Osmotically inducible protein C is a bacterial enzyme that helps cells cope with peroxides. The site in play here is a mostly helical surface with some adjoining loops, and the binder is a 75-residue minibinder that meets it with its second and third helices.

Target sequence: MKTLYRTQAIAQAGRNGEVHTLDNSLQLALALPTALGGNGKGNNPEQLLAAGYAACFSNALIHVAQKLGAPITSAPVTASVELLALADGRFNFAITLDVALAAAQPEQMAQAEQLVRLAHQTCPFSNAIRGNVVTRLRLNDIELEEKQ

Starting binder: GPLSRSEYERRAEEILRKFSGSDRKFAEALVEFFDELMEDNEDDEEELMEIALEMLEDHLESAERVERLRRRRQQ

Co-folded model of the target and the binder:
């Protein structure tokens, strides 16, 4: 195991206040969304998860596509994050990754499906949540069959 | 029982022979990707071999689906 990168962030008042990286390259005001009774004048942890996962998964797609000899320069990913209340008073997420990849020919669509599955095996967000968070994959609006 | 490296290689080669053209090149690259991943993750080798075989079978199924659609368009 080799550490490739390390970063740090601090938040002090939960969903009321702000969060920043220790180098201050990322600084966000935090607030509850209006859907949960807040003023909506800030960001929230669910948005940070969605943004981070979308960016990470998009990068994983570009990386695996290059490794497999089918390079792409654009891999649009929409990460949908649902905050769930569990019956025992705990919380969790349900996540959907919507991927848009150009596939002019049917064989390119088959390759695109495997690229998404391989990205899901290599993406560190995917590996961190596997077996704990319900996660769905879609490619060009078609839900991919769940595999372990 | 546990999947051995030699049994994995035999089964992967059998599946690879069923591909043609660009699908074969893609499937070969997929095997190479997993070979590199297994070199870096020796403790997970068996799991990675199982995932690789599953992905190869999934790709073969997708390629066969594409071929059925192509044949229907030519009728």
């Amino acid at each position: 195991m080799k550490t490739l990168y390390r970063t740090q962030a601090i938040a002090q008042a939960g969903r009321n206040g702000e969060v920043h990286t220790l180098d201050n390259s990322l600084q966000l005001a935090l607030a509850l969304p209006t859907a949960l009774g807040g003023n909506g004048k800030g960001n929230n942890p669910e948005q940070l998860l969605a943004a981070g996962y979308a960016a990470c998964f998009s990068n994983a797609l570009i990386h695996v596509a290059q490794k497999l000899g089918a390079p792409i320069t654009s891999a649009p990913v929409t990460a949908s994050v649902e905050l769930l209340a569990l019956a025992d008073g705990r919380f969790n997420f349900a996540i959907t990754l919507d991927v848009a990849l150009a596939a002019a020919q049917p064989e390119q669509m088959a390759q695109a499906e495997q690229l998404v599955r391989l990205a899901h095996q290599t993406c560190p967000f995917s590996n961190a949540i596997r077996g704990n968070v319900v996660t769905r994959l879609r490619l060009n609006d078609i839900e991919l069959e769940e595999k372990q | 029982g546990p999947l051995s490296r030699s049994e994995y290689e035999r089964r992967a080669e059998e599946i690879l022979r069923k591909f043609s053209g660009s699908d074969r090149k893609f499937a070969e690259a997929l095997v190479e990707f997993f070979d590199e991943l297994m070199e870096d993750n020796e403790d997970d080798e068996e799991e990675l071999m199982e995932i690789a075989l599953e992905m190869l079978e999934d790709h073969l199924e997708s390629a066969e689906r594409v071929e059925r659609l192509r044949r229907r368009r030519q009728q």

Every structure and binding outcome below comes from computed models of the complex, and none is measured. Each step makes one or more substitutions in the parent sequence, meaning the best binder so far, and is compared with it.

What happens when Val66, in the binder's third helix, changes to Ile?

Prediction: Binding is about the same. Val66 rests on the target's Pro106, and the larger Ile also reaches Met109 and Ala110. The wider contact brings no clear benefit, so Val stays.

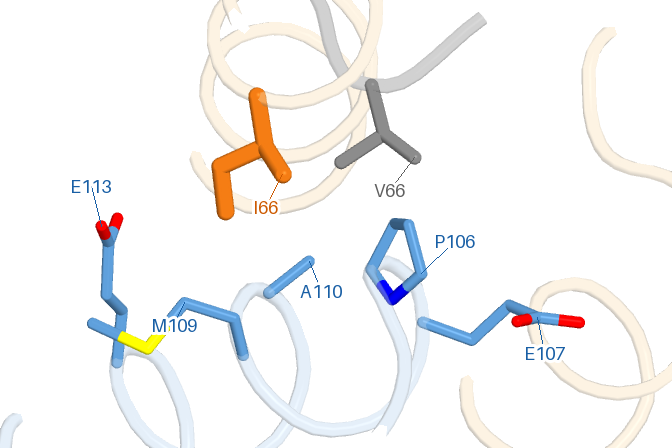
Val66 to Ile near Pro106, Met109 and Ala110, with the old side chain in gray, the new one in orange and target residues in blue. The close-ups each come from a single predicted structure, whose polar contacts are dashed; some don't hold up in repeat predictions, and the text doesn't count them.

What about Asp23 to Glu, in the second helix?

Prediction: The modelled interface holds steady. Glu keeps the negative charge and adds length, but like Asp it only grazes the target's Glu107 and Gln111. Asp stays.

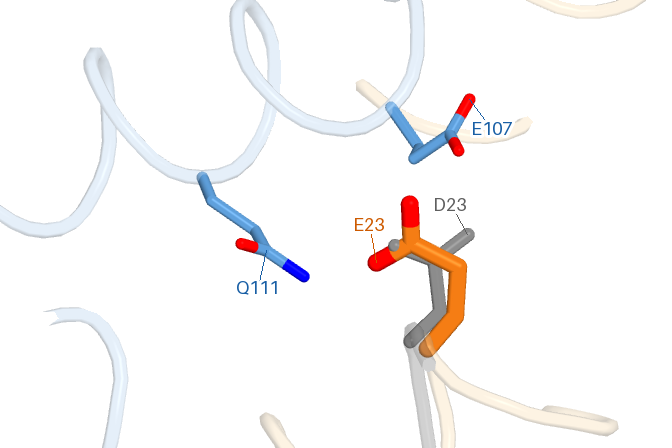
Asp23 to Glu beside target Glu107 and Gln111.

How does the third helix take Ile51 to Thr, Glu54 to Lys and Asp58 to Asn?

Prediction: The variant comes out behind and is dropped. In the parent sequence, Ile51 lies against the target's Gln121, while Glu54 touches Lys147 and Asp58 forms a salt bridge with it. Removing both acids near that lysine may be costly, but the variant cannot be placed reliably, so the cause is uncertain.

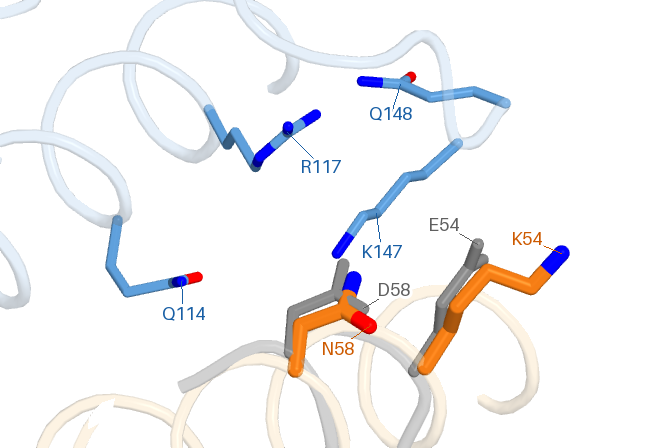
Glu54 to Lys and Asp58 to Asn, with target Gln114, Arg117, Lys147 and Gln148.

What does Ser62 to Ala do in the same helix?

Prediction: Computed affinity hardly moves. Both small side chains sit against the target's Ala110, suggesting that the hydroxyl adds little in this design. Ser is retained.

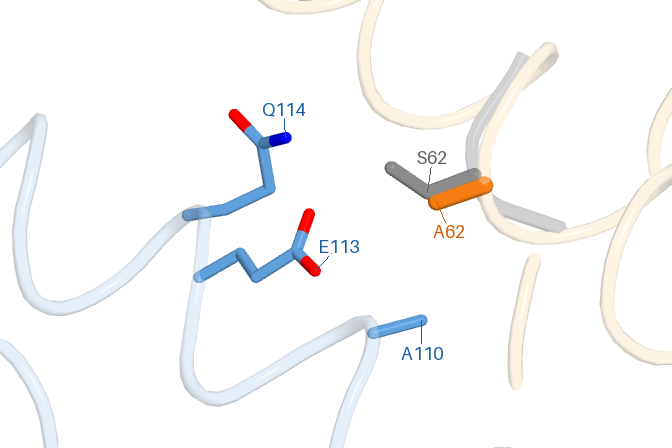
Ser62 to Ala near target Ala110, Glu113 and Gln114.

And Ser22 to Ala, Phe26 to Leu and Phe33 to Ala, all in the second helix?

Prediction: The set is expected to weaken binding and is discarded. Ser22 only brushes the target's Gln111, but Phe26 covers Leu68, Gln111, Gln114 and Leu115, and Phe33 covers Val64, Lys67, Leu118 and Thr122. Smaller side chains probably leave this largely hydrophobic patch underfilled, though no dependable model of the bound variant emerges.

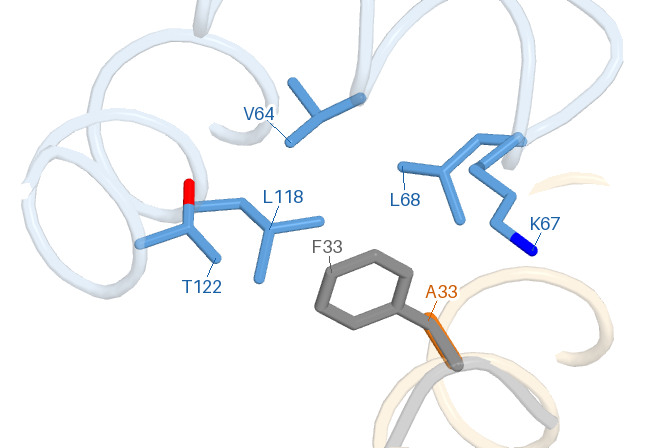
Phe33 to Ala laid onto the earlier design's pose, with target Val64, Lys67, Leu68, Leu118 and Thr122.

What follows from His59 to Phe, in the third helix?

Prediction: Predicted affinity rises sharply, and this becomes the parent sequence. Both rings lie against the target's Ala110, Gln111 and Gln114, but nonpolar Phe plausibly suits the alanine's methyl group and the glutamines' carbon stems better. The binder's Ser22 and Asp23 also gain hydrogen bonds to Gln111, while Glu54 loses its contact with Lys147 and Val66 eases off Pro106.

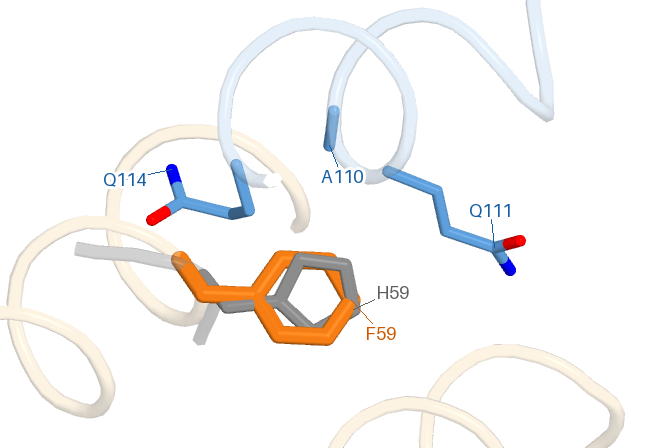
His59 to Phe against target Ala110, Gln111 and Gln114.

How do Ser22 to Arg, Phe33 to Tyr and Phe59 to Tyr fare together?

Prediction: Predicted affinity falls, so none is kept. Arg22 trades hydrogen bonding with the target's Gln111 for a salt bridge to Glu107, and Asp23 loses its bond to Gln111 too. Tyr59 keeps the ring's contacts and bonds to that glutamine itself. Tyr33 exchanges the target's Val64 and Thr122 for Leu68. This step alone cannot apportion the loss.

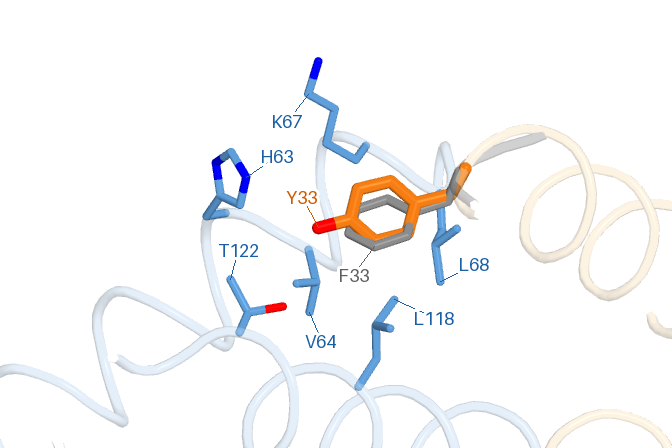
Phe33 to Tyr among target Val64, Lys67, Leu68, Leu118 and Thr122.

What of Asp23 to Lys, Leu30 to Trp and Val66 to Arg, spread over both helices?

Prediction: The modelled interface deteriorates badly, and the parent sequence stands. In it, Asp23 bonds to the target's Gln111, Leu30 nestles against Leu68 and Leu118, and Val66 makes only glancing contact. Bulky Trp may crowd the leucines, but with no trustworthy placement of the variant, that remains a guess.

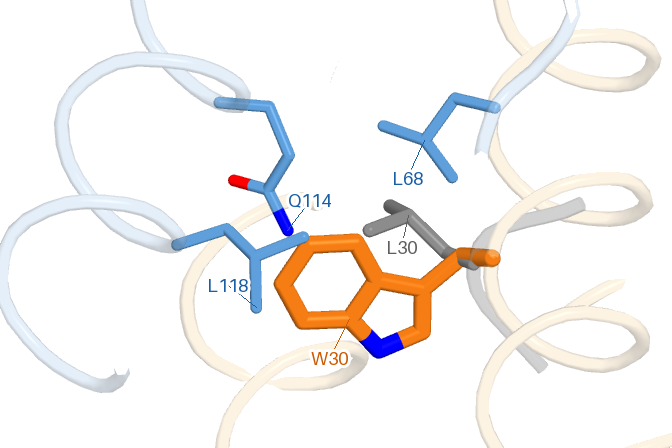
Leu30 to Trp near target Leu68, Gln114 and Leu118.

What does Phe33 to Tyr do alone?

Prediction: Binding is essentially unchanged. The ring stays on the target's Lys67 and Leu118, again swapping Val64 and Thr122 for Leu68, and the binder's Glu36 loses its salt bridge to Lys67. Either aromatic seems acceptable, and Phe stays.

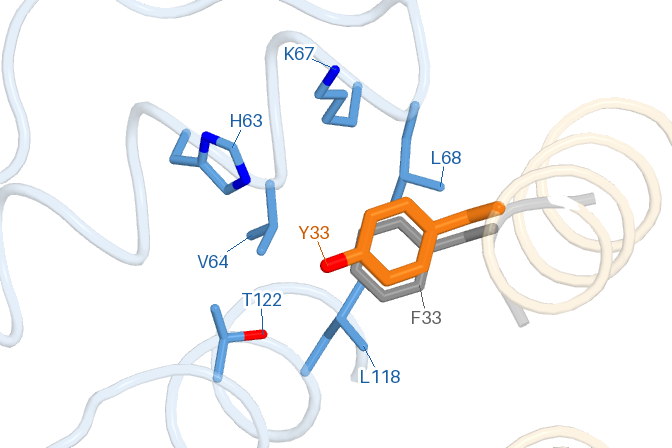
Phe33 to Tyr with target Val64, Lys67, Leu68, Leu118 and Thr122.

How does Phe59 to Met compare?

Prediction: Predicted affinity is lower, so Phe remains. Met touches the target's Ala110 and Gln114 but misses Gln111. Elsewhere, Val66 regains target Pro106 and Leu30 leaves target Leu68. A flexible hydrophobic chain apparently cannot stand in for a flat ring here.

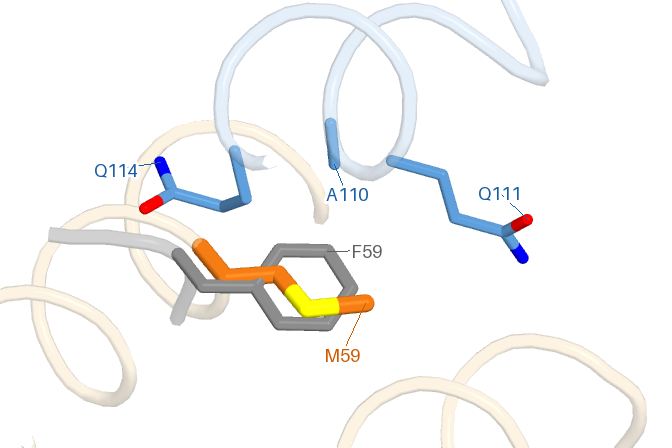
Phe59 to Met beside target Ala110, Gln111 and Gln114.

What happens with Met55 to Gln, one turn earlier in the third helix?

Prediction: This substitution is predicted to strengthen binding and joins the parent sequence. Gln keeps Met's contacts with the target's Arg117 and Leu118, reaches Gln121 and hydrogen bonds to Gln114. An amide of similar length likely suits these mostly polar neighbors. Leu30 also shifts from target Leu68 to Gln114, Asp58 meets Arg117, and Phe33 loses Thr122.

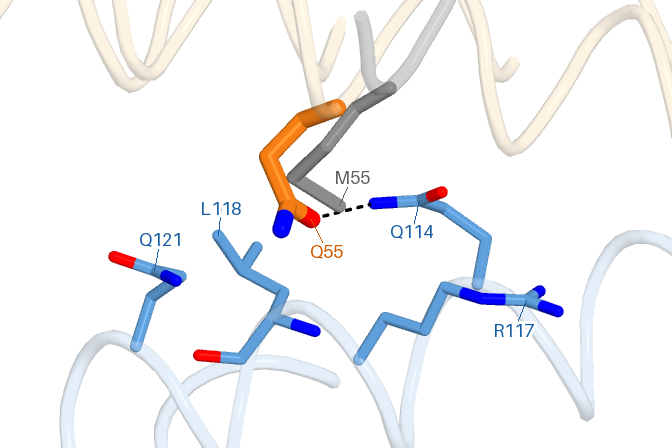
Met55 to Gln among target Gln114, Arg117, Leu118 and Gln121.

What comes of Ser22 to Asp, Phe33 to Ile and Ser62 to Asn?

Prediction: The trio falls far behind and is set aside. It alters Ser22's hydrogen bond to the target's Gln111, Phe33's seat on Lys67 and Leu118, and Ser62, which now bonds to Glu113 as well as touching Ala110. Losing the ring could matter, but the variant's position is too uncertain to single out a cause.

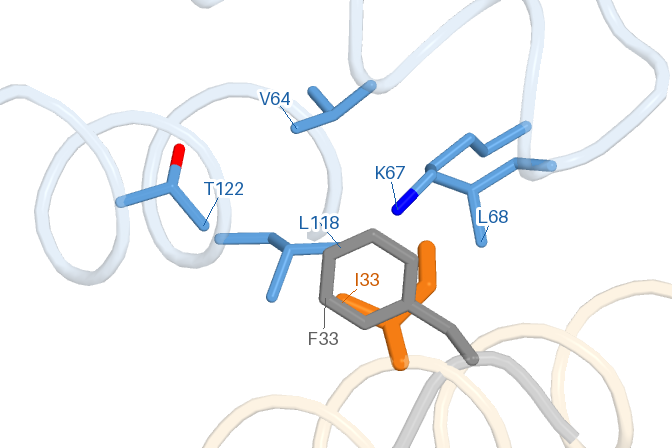
Phe33 to Ile near target Val64, Lys67, Leu68 and Leu118.

And Leu30 to Met, in the second helix?

Prediction: Expected binding stays level. Met contacts the target's Gln114 and Leu118 just as Leu does. The backbone of Phe59 gains a hydrogen bond to Gln114, while Phe26, Phe33 and Gln55 lose some packing, perhaps an even trade. Leu stays.

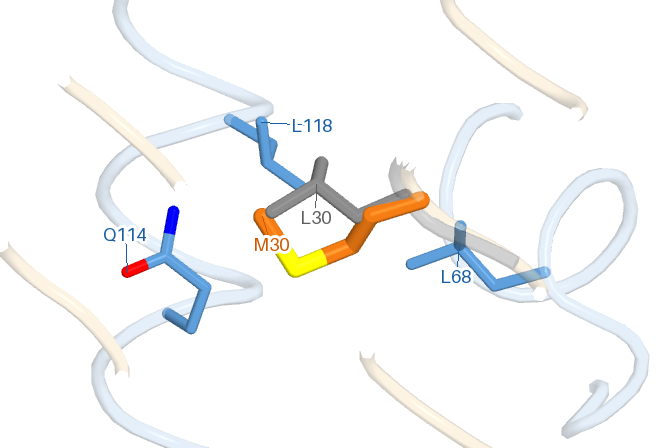
Leu30 to Met with target Leu68, Gln114 and Leu118.

What is the effect of Gln55 to Ser?

Prediction: The modelled interface deteriorates, and Gln is kept. Ser only skims the target's Gln114, giving up the hydrogen bond and the packing on Arg117, Leu118 and Gln121. Asp58 also leaves Arg117, though Leu30 regains Leu68. Polarity without reach seems insufficient.

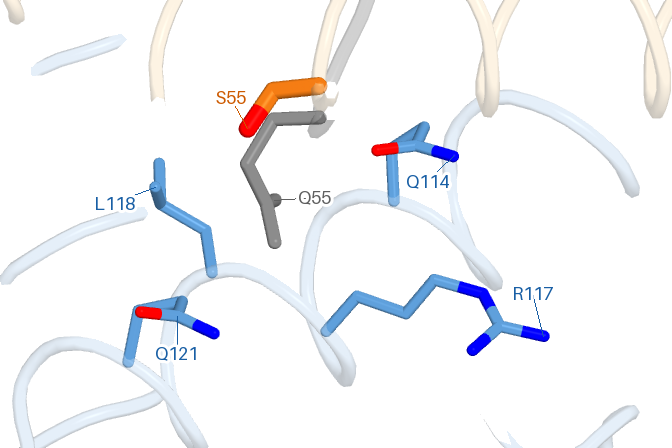
Gln55 to Ser facing target Gln114, Arg117, Leu118 and Gln121.

How about Ser62 to Thr?

Prediction: Thr comes out behind, so Ser remains. It touches the target's Ala110 and Glu113 but lacks Ser's hydrogen bond to the latter, and both Gln55 and Asp58 lose contact with Arg117. Since Ala was tolerated earlier, the extra bulk may matter more than the missing bond.

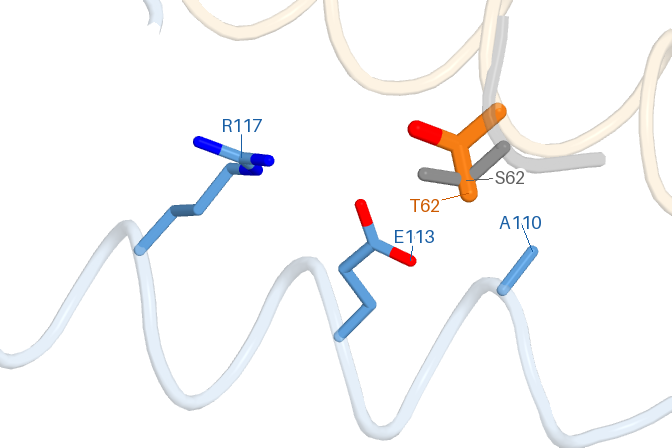
Ser62 to Thr beside target Ala110, Glu113 and Arg117.

What results from Ala29 to Arg and Glu32 to Lys in the second helix, with Asp58 to Trp in the third?

Prediction: Predicted affinity is higher, and all three enter the parent sequence. Arg29 keeps Ala's contact with the target's Leu68 and extends to Gly69. Trp58 stays on Arg117 and spreads over the loop residues Glu145, Glu146 and Lys147. Neither residue at position 32 touches the target consistently. The broad Trp ring is an appealing explanation, but no variant isolates it.

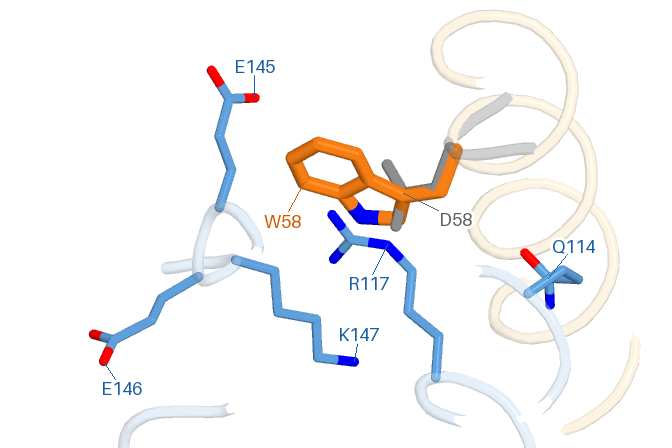
Asp58 to Trp with target Arg117, Glu145, Glu146 and Lys147.

What happens with Asp23 to Tyr, Gln55 to Glu and Ser62 to His?

Prediction: Computed affinity drops steeply, and the set is dropped. The original residues hydrogen bond to the target's Gln111, Gln114 and Glu113, respectively. Introducing two rings and a charge could disrupt those bonds, although the variant yields no reliable bound structure to check.

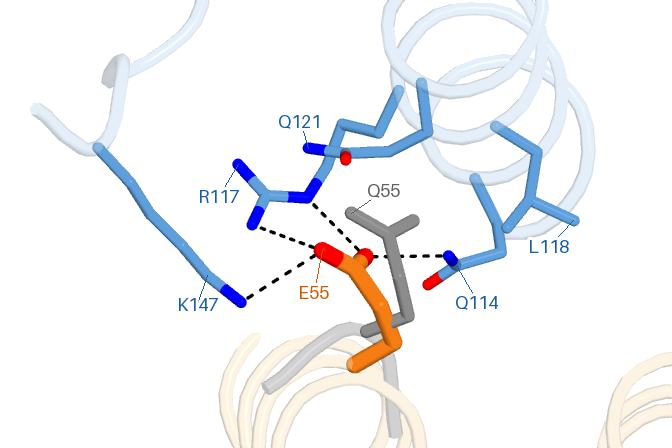
Gln55 to Glu near target Gln114, Arg117, Leu118 and Gln121.

What about Asp23 to Asn, Phe33 to Tyr and, in the third helix, Glu61 to Lys?

Prediction: The result is roughly a tie, leaving the parent sequence in place. Asn23 keeps the bond to the target's Gln111 and touches Glu107. Tyr33 trades Val64 for Leu68 and bonds to Thr122. Lys61 turns a like-charge pairing with Glu145 into a salt bridge. These contacts look favorable, so they do not explain the flat outcome.

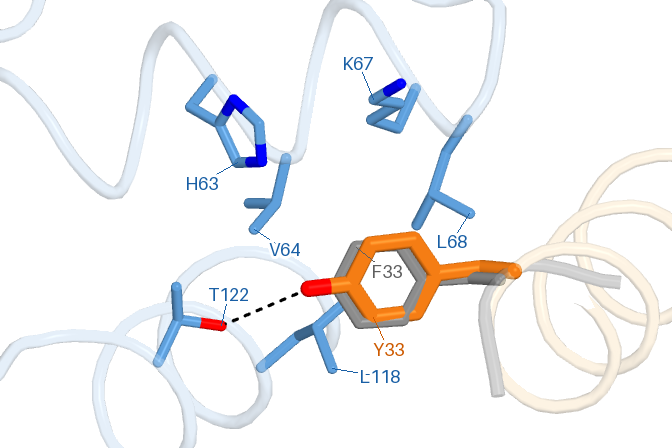
Phe33 to Tyr beside target Val64, Lys67, Leu68, Leu118 and Thr122.

What does Phe59 to Tyr do alone?

Prediction: It is predicted to weaken binding, so Phe stays. Tyr lies on the same target residues, Ala110, Gln111 and Gln114, but Ser22 and Asp23 lose their hydrogen bonds to Gln111, even as Val66 regains Pro106. The hydroxyl may disturb that network, which would also fit the earlier combination containing Tyr59.

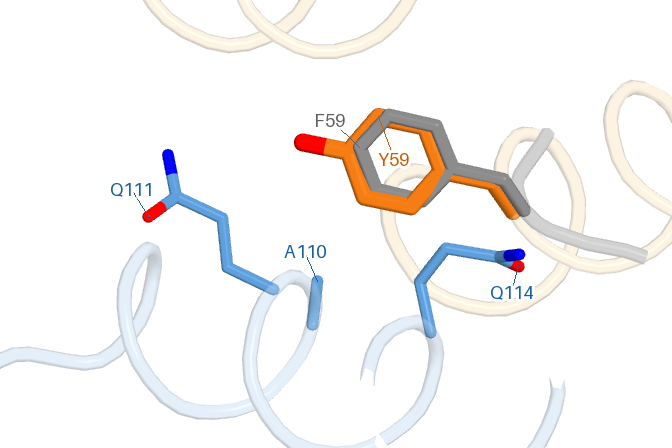
Phe59 to Tyr against target Ala110, Gln111 and Gln114.

The best design overall carries Ala29 to Arg, Glu32 to Lys, Met55 to Gln, Asp58 to Trp and His59 to Phe. It comes out far ahead of the start in the prediction, with a confidently modelled interface.

Final binder: GPLSRSEYERRAEEILRKFSGSDRKFAERLVKFFDELMEDNEDDEEELMEIALEQLEWFLESAERVERLRRRRQQ

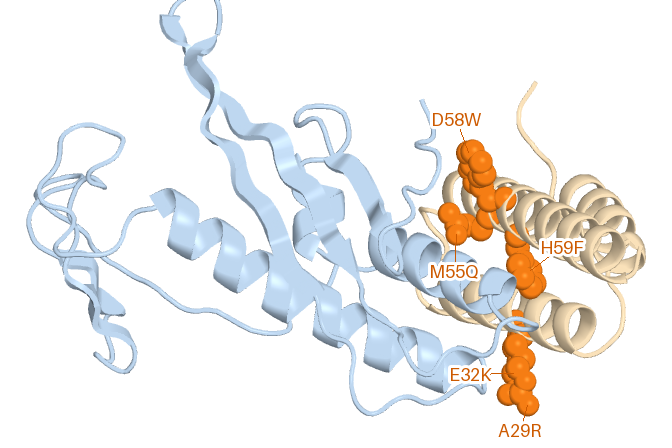
The final complex, with the target in pale blue, the binder in pale orange and side chains that differ from the start as orange spheres.

For this target, the predictions favor a hydrophobic center with well-fitted polar contacts around it. The binder's Phe26, Leu30, Phe33 and Phe34 cover the patch around the target's Leu68 and Leu118. Met is tolerated at 30 and Tyr at 33, whereas combinations that remove the ring at 33 or put Trp at 30 fare poorly.

The clearest preference is at binder position 59, where the nonpolar ring of Phe beats His, Met and Tyr against the target's Ala110, Gln111 and Gln114. Position 55 favors the long, neutral amide of Gln, which bonds to target Gln114, over Met or short Ser. Position 62 seems best kept small, since even Thr is predicted to cost affinity. Trp58 and Arg29 extend the interface onto the target's loops, though their support comes only as a group with Lys32.

Finally, the predictions favor preserving the hydrogen bonds from binder positions 22 and 23 to the target's Gln111, and they caution against counting on extra contacts at the edge: neither Ile66 nor the combination with a Lys61 salt bridge brings a computed gain.